An aspartate stands at the edge of a patch of leucine and methionine on the target, a TrmB transcriptional regulator from Halobacteria (possibly just one domain of it). More acidic side chains lie nearby on this mostly helical site, so a binder meets oily surface and negative charge side by side.

The target sequence is: MGTPPSTAETFECPSCGNLGFGRGEIVCCDRPMERVADTDVGVTQPELDDVMRSVFGMSETELDICLCVMEGGEQTVSELAEQVEYDRSVVSRHLNHLAELGVVDKHRRLLKEGGQVYIYAPNDPDAVRHTLAGAFVTWAREALSLIDSLSREKTEAMVDRETEDAQWRIYQE

The starting binder is a nanobody, numbered sequentially along its chain: QVQLQESGGGLVQAGGSLRLSCAASGSVSLIYAITWYRQAPGKQREWVATMDFLFFTNYASSVEGRFTLSRDNAKNTVYLQMNSLKPEDTAVYYCNLRKRKTDYWGQGTQVTVSS

Modelled complex:
């Protein structure tokens, strides 16, 4: 079945050859980059599970917990553990990671009998979207550096190694 | 395991509004996304709108600004508010619910927009 179309487009700088992607106009070398067609090389279509695991380190278990928070709203670790049928320690670890990612919000609540409990709730969707998109861009930059290092390694093995670094490419959201 | 029921279709004049509902029953937890598709006679099914589990909504360019998704978690129901309807919006509208390994489909609801 078809996937939702993306509004982001791919661009190339006509001056330096840098690639970028994003919405609207992107500027490189003091001029607008030019829109280019997608690469001829087939890429695997991303699946949600794979993206969440590869980019954010979010396991299937953590995604289940995330979905339960999004569906149910404000909950304690105990309530979530009963719902997802995982140990409290497992649930707590994953909730802390989701809070670190900014997907859920963590608060303390004072109990009538004294003591405190942590509650977790969905964060604002626009804030989550912005944070996850930014993290993905950071991940992509690091992934490209790995690819660039591979290309540079082959070049250095065949020719002079006096070149200090590879050409940087510009990427935008 | 999951059953989807679309409702709210019907006949409406151009410029009018309809609200489609997609009610889910059964094992309705752990939902990745809910998507509306439509299929006009003689045409291929086309994507209309998606709400993912983070409540992000995305719309086909042909309906953006006119259609709005919303969700009622208590009723396990997603709504598609369709405003400023055009004859081109005439189609059978289908609801799709995606879980990790399985897509579920409703039987569709007819929307007919007359001139």
């Amino acid at each position: 079945m078809g996937t939702p179309p993306s509004t982001a487009e791919t661009f190339e700088c006509p001056s330096c050859g840098n690639l970028g992607f994003g919405r609207g106009e992107i500027v490189c070398c003091d001029r607008p980059m030019e829109r280019v067609a997608d690469t001829d090389v087939g890429v695997t279509q991303p699946e949600l599970d794979d993206v969440m695991r590869s980019v954010f380190g979010m396991s299937e278990t953590e995604l289940d917990i995330c979905l339960c928070v999004m569906e149910g709203g404000e909950q304690t670790v105990s309530e979530l553990a009963e719902q997802v049928e995982y140990d409290r320690s497992v649930v707590s670890r994953h909730l802390n990671h989701l809070a670190e990612l900014g997907v859920v919000d963590k608060h303390r609540r004072l109990l009538k009998e004294g003591g405190q409990v942590y509650i977790y709730a969905p964060n604002d969707p626009d804030a989550v979207r912005h944070t996850l998109a930014g993290a993905f861009v950071t991940w992509a930059r690091e992934a490209l550096s790995l690819i660039d290092s591979l290309s540079r390694e082959k070049t250095e093995a065949m020719v002079d190694r006096e070149t200090e670094d590879a050409q940087w490419r510009i990427y935008q959201e | 395991q999951v059953q989807l029921q679309e409702s709210g279709g019907g006949l409406v004049q151009a410029g009018g509004s309809l609200r489609l509902s997609c009610a889910a029953s059964g094992s309705v937890s752990l939902i990745y996304a809910i998507t509306w598709y439509r299929q006009a006679p003689g045409k291929q099914r086309e994507w209309v709108a998606t709400m993912d589990f983070l409540f992000f909504t995305n719309y086909a360019s042909s309906v953006e600004g006119r259609f709005t998704l919303s969700r009622d978690n208590a009723k396990n129901t997603v709504y598609l508010q369709m405003n400023s309807l055009k004859p081109e919006d005439t189609a059978v509208y289908y609801c799709n619910l995606r879980k990790r390994k399985t897509d579920y489909w409703g039987q569709g609801t007819q929307v007919t927009v007359s001139s």

All structures and binding outcomes described here come from computation, not measurement.

In the starting model, the nanobody's CDR1 and CDR2 loops cover the hydrophobic patch, while CDR3 reaches toward the acidic residues. Each mutant is built on the running best, initially this starting design, and compared with it.

The first mutant changes Arg100 to Gln in CDR3, which is predicted to hurt binding badly. Arg100 lies against the target's Asp49 and Glu60 and forms salt bridges with Asp49 and Asp64. Glutamine can still hydrogen-bond, but it is shorter and neutral, and the mutant cannot be placed reliably on the target. This acidic cluster seems to call for a positive charge.

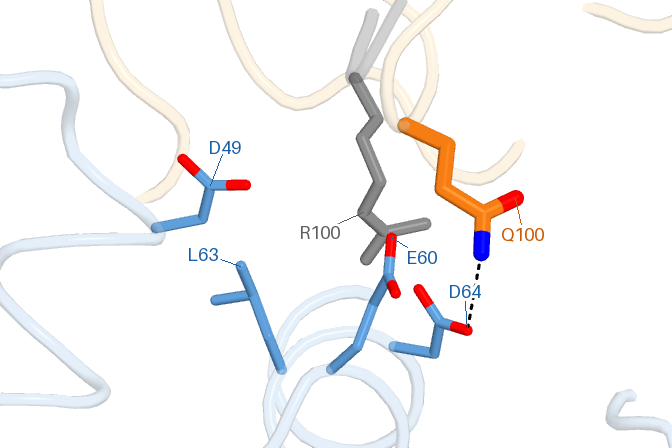
Arg100 to Gln near the target's Asp49, Glu60 and Asp64, with the old side chain gray, the new one orange and target residues blue. These views use one predicted model apiece and draw its polar contacts as dashes; a bond that most other predictions lack is treated as absent in the text.

Carrying Phe55 to Lys in CDR2, the nanobody probably binds about as well as the running best. The phenylalanine rests on the target's Met70, whereas lysine hydrogen-bonds to that residue's backbone. One interaction apparently makes up for the other, suggesting that an aromatic ring is dispensable here. The mutation is not carried forward.

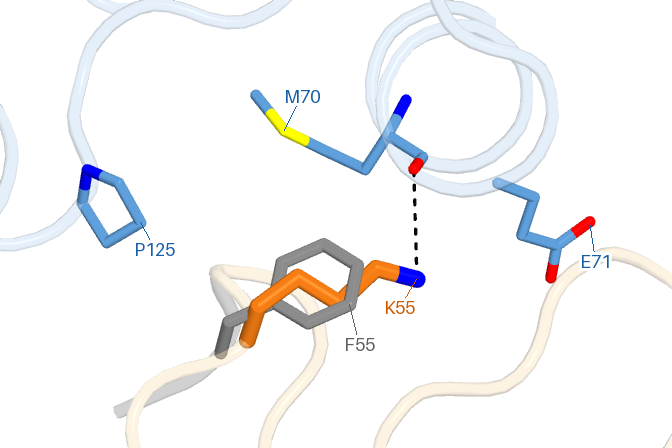
Phe55 to Lys beside the target's Met70, Glu71 and Pro125.

The binder bearing Tyr32 to Gly in CDR1 is expected to engage the target far less tightly than the running best. Tyr32 nestles among the target's Leu48, Asp49, Leu63 and Leu67 and hydrogen-bonds to Asp49, serving both the oily and the polar character of the site. Glycine has no side chain for either job, which plausibly explains why no dependable complex emerges.

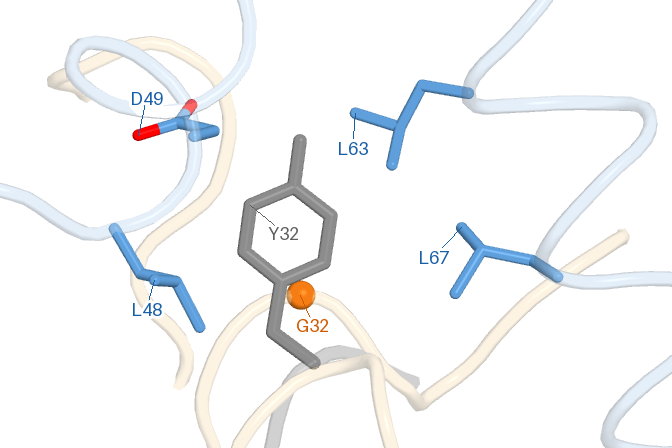
Tyr32 to Gly among the target's Leu48, Asp49, Leu63 and Leu67.

Changing Ile31 to Phe, also in CDR1, loosens the predicted grip. Ile31 hydrogen-bonds to the target's Glu71 through its backbone, which phenylalanine could do equally well in principle, yet the mutant's position is uncertain. The contacts do not explain the loss, though a bulky ring might disturb the shape of the loop.

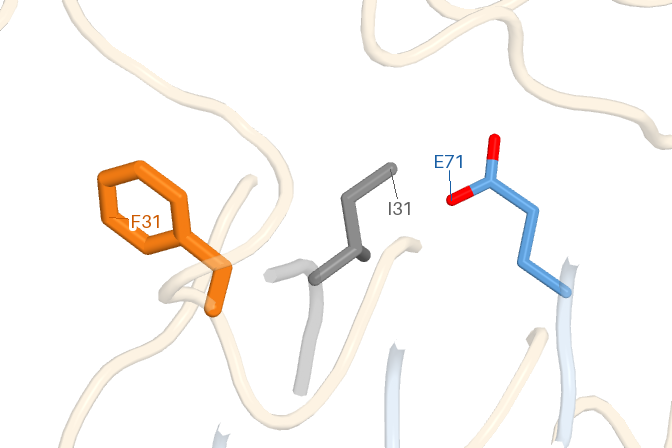
Ile31 to Phe next to the target's Glu71.

Ser29 to Gly, earlier in the same loop, sharply reduces computed binding. Ser29 only grazes the target's Glu71, so lost contact hardly accounts for the mutant's lack of a settled binding mode. Glycine makes a backbone more flexible, and the serine may matter mainly for holding CDR1 in shape.

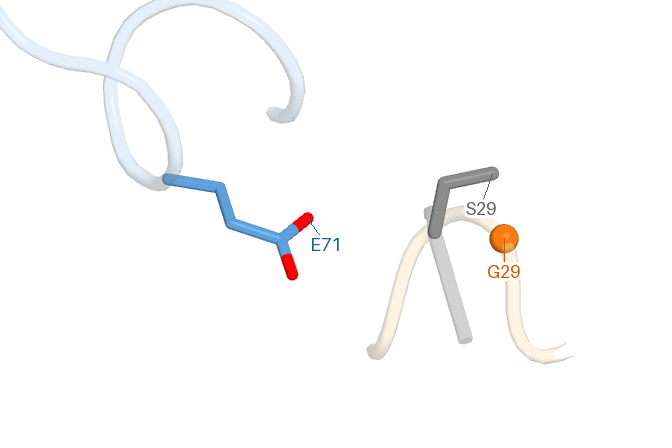
Ser29 to Gly near the target's Glu71.

With Ser29 to Asn and Ile31 to Thr in CDR1, plus Leu54 to Val in CDR2, the nanobody is probably a much weaker binder. The original CDR1 residues lie by the target's Glu71, and Leu54 contacts its Met70 and Val128. The mutant has no trustworthy placement. Valine may be too short to cover that hydrophobic surface, but the CDR1 changes could equally be responsible.

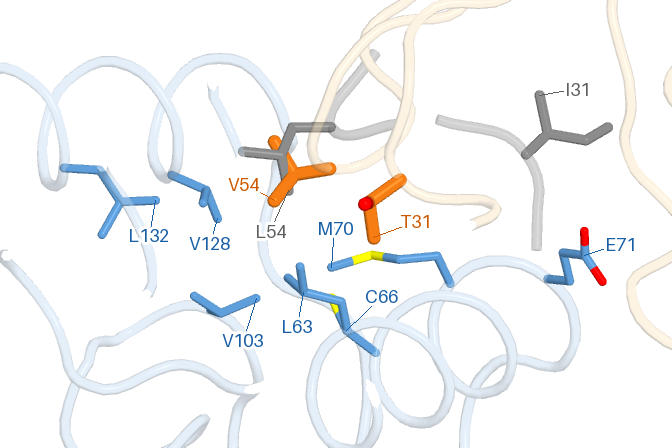
Leu54 to Val and Ile31 to Thr, with the target's Met70, Glu71 and Val128.

A mutant combining Ser29 to Gly, Tyr32 to Phe and, in CDR2, Phe56 to Pro is predicted to hold the target far less tightly, and its orientation is unresolved. Phenylalanine at 32 lacks the hydroxyl for bonding to the target's Asp49, while proline removes the ring that meets its Pro125 and Arg129. Since Ser29 to Gly is very damaging alone, little can be inferred about the other two mutations.

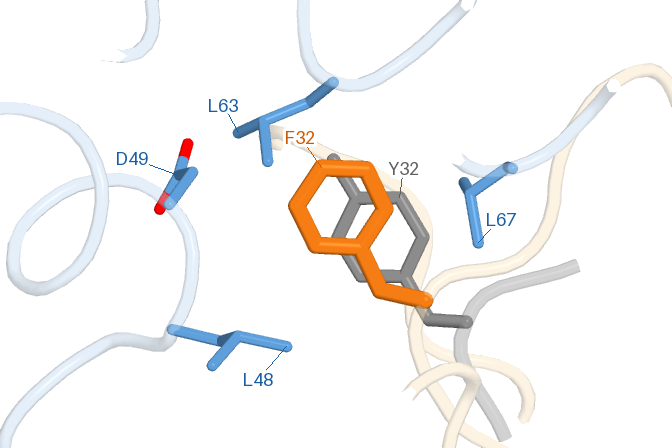
Tyr32 to Phe among the target's Leu48, Asp49, Leu63 and Leu67.

The binder is next altered by Tyr32 to Ser, along with Thr50 to Ser and Phe53 to Val in CDR2. Its modelled grip is greatly loosened. Thr50 merely brushes the target's Pro4, but Tyr32 and Phe53 both cover its Leu48 and Leu67. Every replacement is smaller, and no convincing complex forms. Leaving the leucines uncovered is a likely cause, although the mutations cannot be separated.

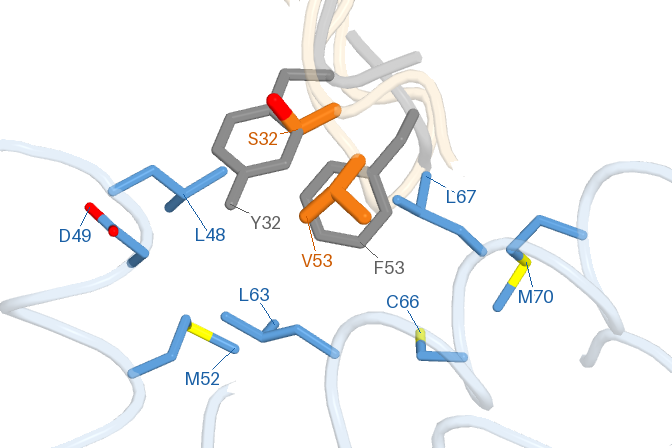
Phe53 to Val and Tyr32 to Ser facing the target's Leu48, Asp49, Leu63 and Leu67.

Together, Ile31 to Phe, Phe53 to Leu and the CDR3 mutation Asp103 to Asn hurt predicted binding. Leucine keeps position 53 hydrophobic but changes the shape offered to the target's Leu48 and Leu67, and Asp103 has no persistent target contact to lose. The mutant's placement is doubtful. Ile31 to Phe is a setback by itself and may suffice to explain this one.

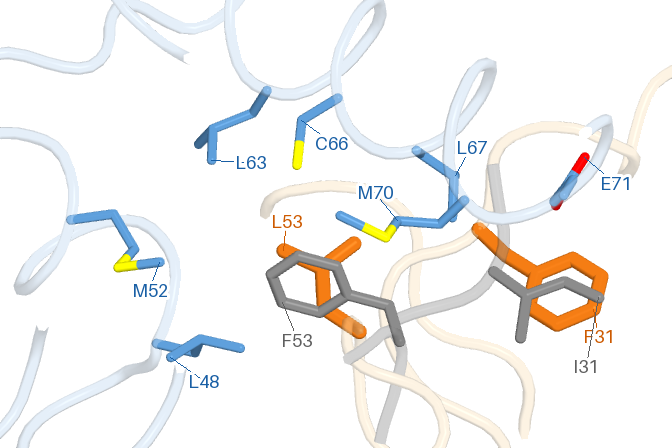
Phe53 to Leu and Ile31 to Phe, with the target's Leu48, Leu67 and Glu71.

Carrying Leu54 to Arg, the nanobody is probably far weaker than the running best. Leucine suits the nonpolar side chains of the target's Met70 and Val128. Arginine brings a long, charged group to that spot, and the model finds no clear way to seat the mutant. Burying a charge without a partner is costly, even on a target with many acidic residues.

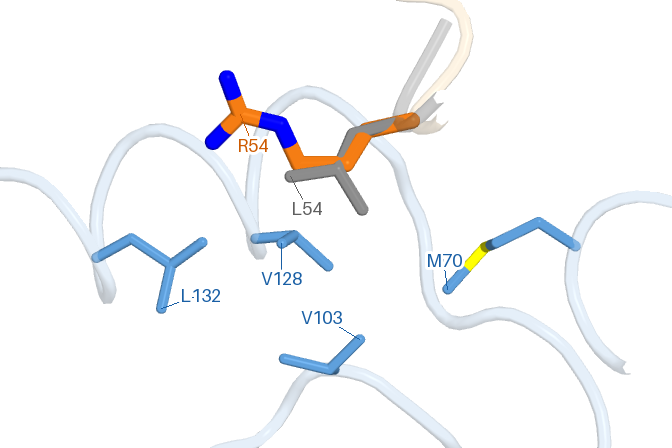
Leu54 to Arg, laid onto the earlier design's pose, near the target's Met70, Val103, Val128 and Leu132.

The binder bearing Phe56 to Tyr is expected to engage the target more tightly, and it becomes the running best. Phe56 touches the target's Pro125 and Arg129, while tyrosine keeps the Arg129 contact. No new hydrogen bond appears, so the contacts leave the gain unexplained. A ring with a polar tip may simply be more comfortable beside a charged residue.

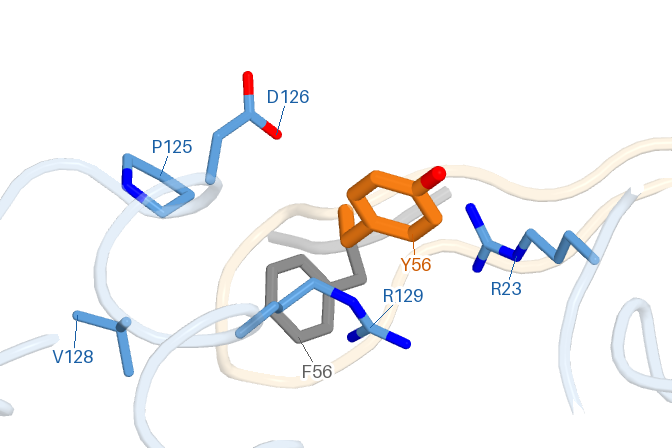
Phe56 to Tyr near the target's Pro125, Asp126 and Arg129.

The next mutant adds Tyr32 to Arg, Phe53 to Ile and Asp103 to Tyr. Its predicted grip is tightened, and all three mutations are carried forward. Where Tyr32 hydrogen-bonded to the target's Asp49, Arg32 forms salt bridges with Asp49, Glu60 and Asp64 and bonds to the Glu60 backbone, while still lying against Leu63 and Leu67. Arginine's hydrocarbon stem and charged tip fit this mixed surface well. Ile53 keeps the target's Leu48 and Leu67, gives up Cys66 and gains Asp49 and Leu63. Tyr103 only skims the target's Glu47.

The whole nanobody also shifts. Its Asp52 now meets the target's Leu48, and its Leu54 reaches Leu48 and Met52. In exchange, the binder's Leu30 and Ile31 lose their backbone bonds to the target's Glu71, and its framework Trp47 leaves Pro4. The salt bridges are an attractive explanation for the gain, but the credit belongs to the combination.

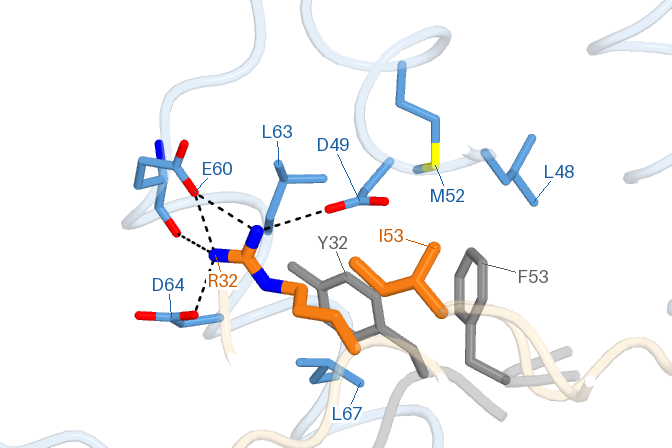
Tyr32 to Arg and Phe53 to Ile, with the target's Leu48, Asp49, Glu60, Leu63, Asp64 and Leu67.

Leu30 to Ala in CDR1, with Asp52 to Asn and Ile53 to Leu in CDR2, cuts computed binding severely. Leu30 leans on the target's Asp64 and Leu67, which alanine is probably too small to reach. Asn52 removes a charge beside the target's Leu48, and leucine moves the branch point of a side chain fitted among Leu48, Leu63 and Leu67. With no reliable structure for the mutant, any of these could be at fault.

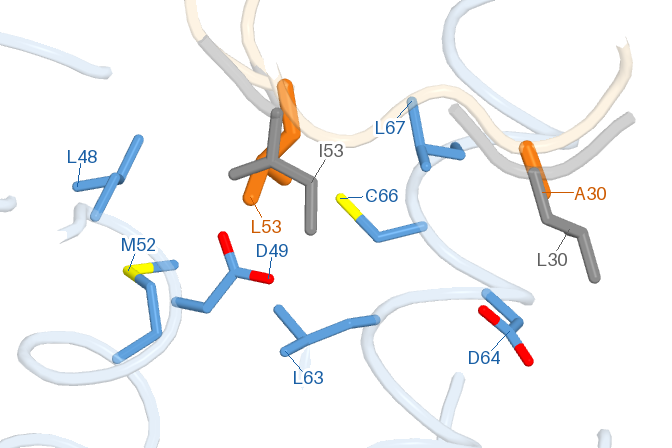
Ile53 to Leu and Leu30 to Ala, with the target's Leu48, Leu63, Asp64 and Leu67.

With Leu54 to Asp, the nanobody is probably a much weaker binder than the running best. Leu54 now sits against the target's Leu48, Met52 and Met70, and the aspartate mutant finds no well-defined seat. Charges of both signs have fared badly here, as has the mutant containing valine, which suggests a need for a sizeable hydrophobic side chain.

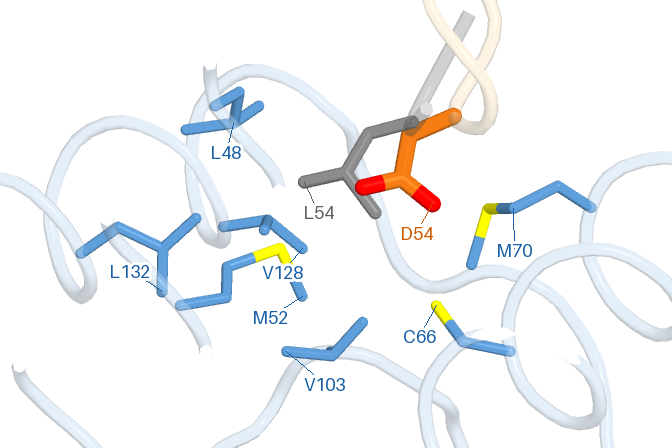
Leu54 to Asp, laid onto the earlier design's pose, near the target's Leu48, Met52 and Met70.

The binder bearing Arg32 to Gln is predicted to engage the target far less tightly. Glutamine cannot form arginine's salt bridges with the target's Asp49, Glu60 and Asp64, and the modelled complex becomes unreliable. This single mutation shows that the running best depends on Arg32. Polarity alone seems insufficient: the position appears to need either tyrosine's broad ring or arginine's reach and charge.

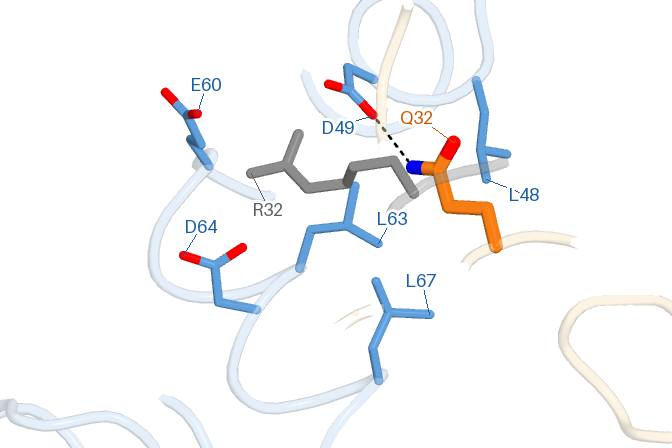
Arg32 to Gln facing the target's Asp49, Glu60 and Asp64.

Changing Phe55 to Arg tightens the predicted grip, and this mutant becomes the running best. Phe55 lies against the target's Met70 and Glu71. Arginine gives up Met70 but stays against Glu71 and forms a salt bridge with it, the likely source of the gain. Lysine made no difference here earlier, but it bonded to the Met70 backbone, before the nanobody shifted. A positive charge seems to pay off when it finds an acidic partner.

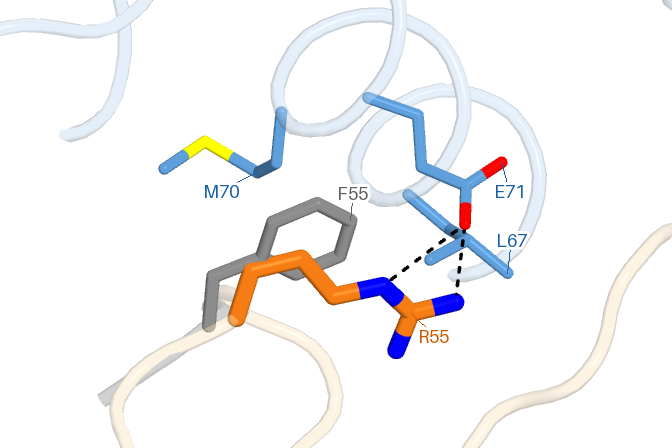
Phe55 to Arg beside the target's Leu67, Met70 and Glu71.

The best design overall carries Tyr32 to Arg, Phe53 to Ile, Phe55 to Arg, Phe56 to Tyr and Asp103 to Tyr. It is predicted to bind far better than the start, although its modelled interface is only moderately certain.

Its sequence is: QVQLQESGGGLVQAGGSLRLSCAASGSVSLIRAITWYRQAPGKQREWVATMDILRYTNYASSVEGRFTLSRDNAKNTVYLQMNSLKPEDTAVYYCNLRKRKTYYWGQGTQVTVSS

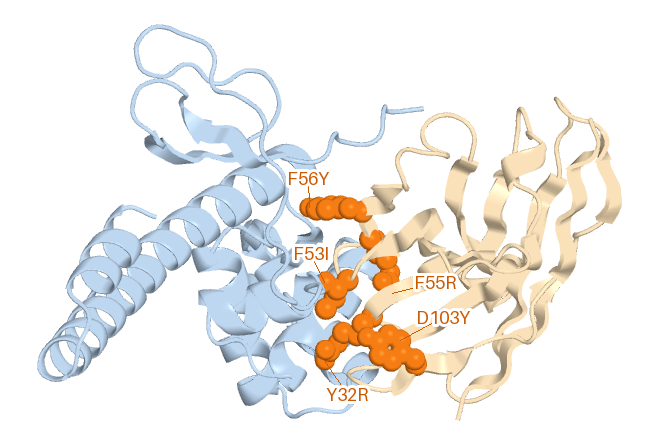
The final complex, with the target pale blue, the binder pale orange and side chains that differ from the start as orange spheres.

For this target, the predictions favor a hydrophobic center flanked by positive charges. The binder's Leu30, Ile53 and Leu54 supply the center, together covering the target's Leu48, Met52, Leu63, Leu67 and Met70. On one flank, the binder's Arg32, Arg98 and Arg100 pair with the acidic group of Glu47, Asp49, Glu60 and Asp64, although Arg32 also comes close to the like charge of the target's Arg53. On the other, the binder's Arg55 and framework Arg71 pair with the target's Glu71. Binder position 56 does best with tyrosine, which in the final model rests on the target's Pro125 and Arg129.

The predictions disfavor glutamine in place of the binder's Arg32 or Arg100, a very small residue at 32, and either charge at 54. They also warn against glycine at 29 and phenylalanine at 31, where side chains with little direct contact may still be supporting the loop.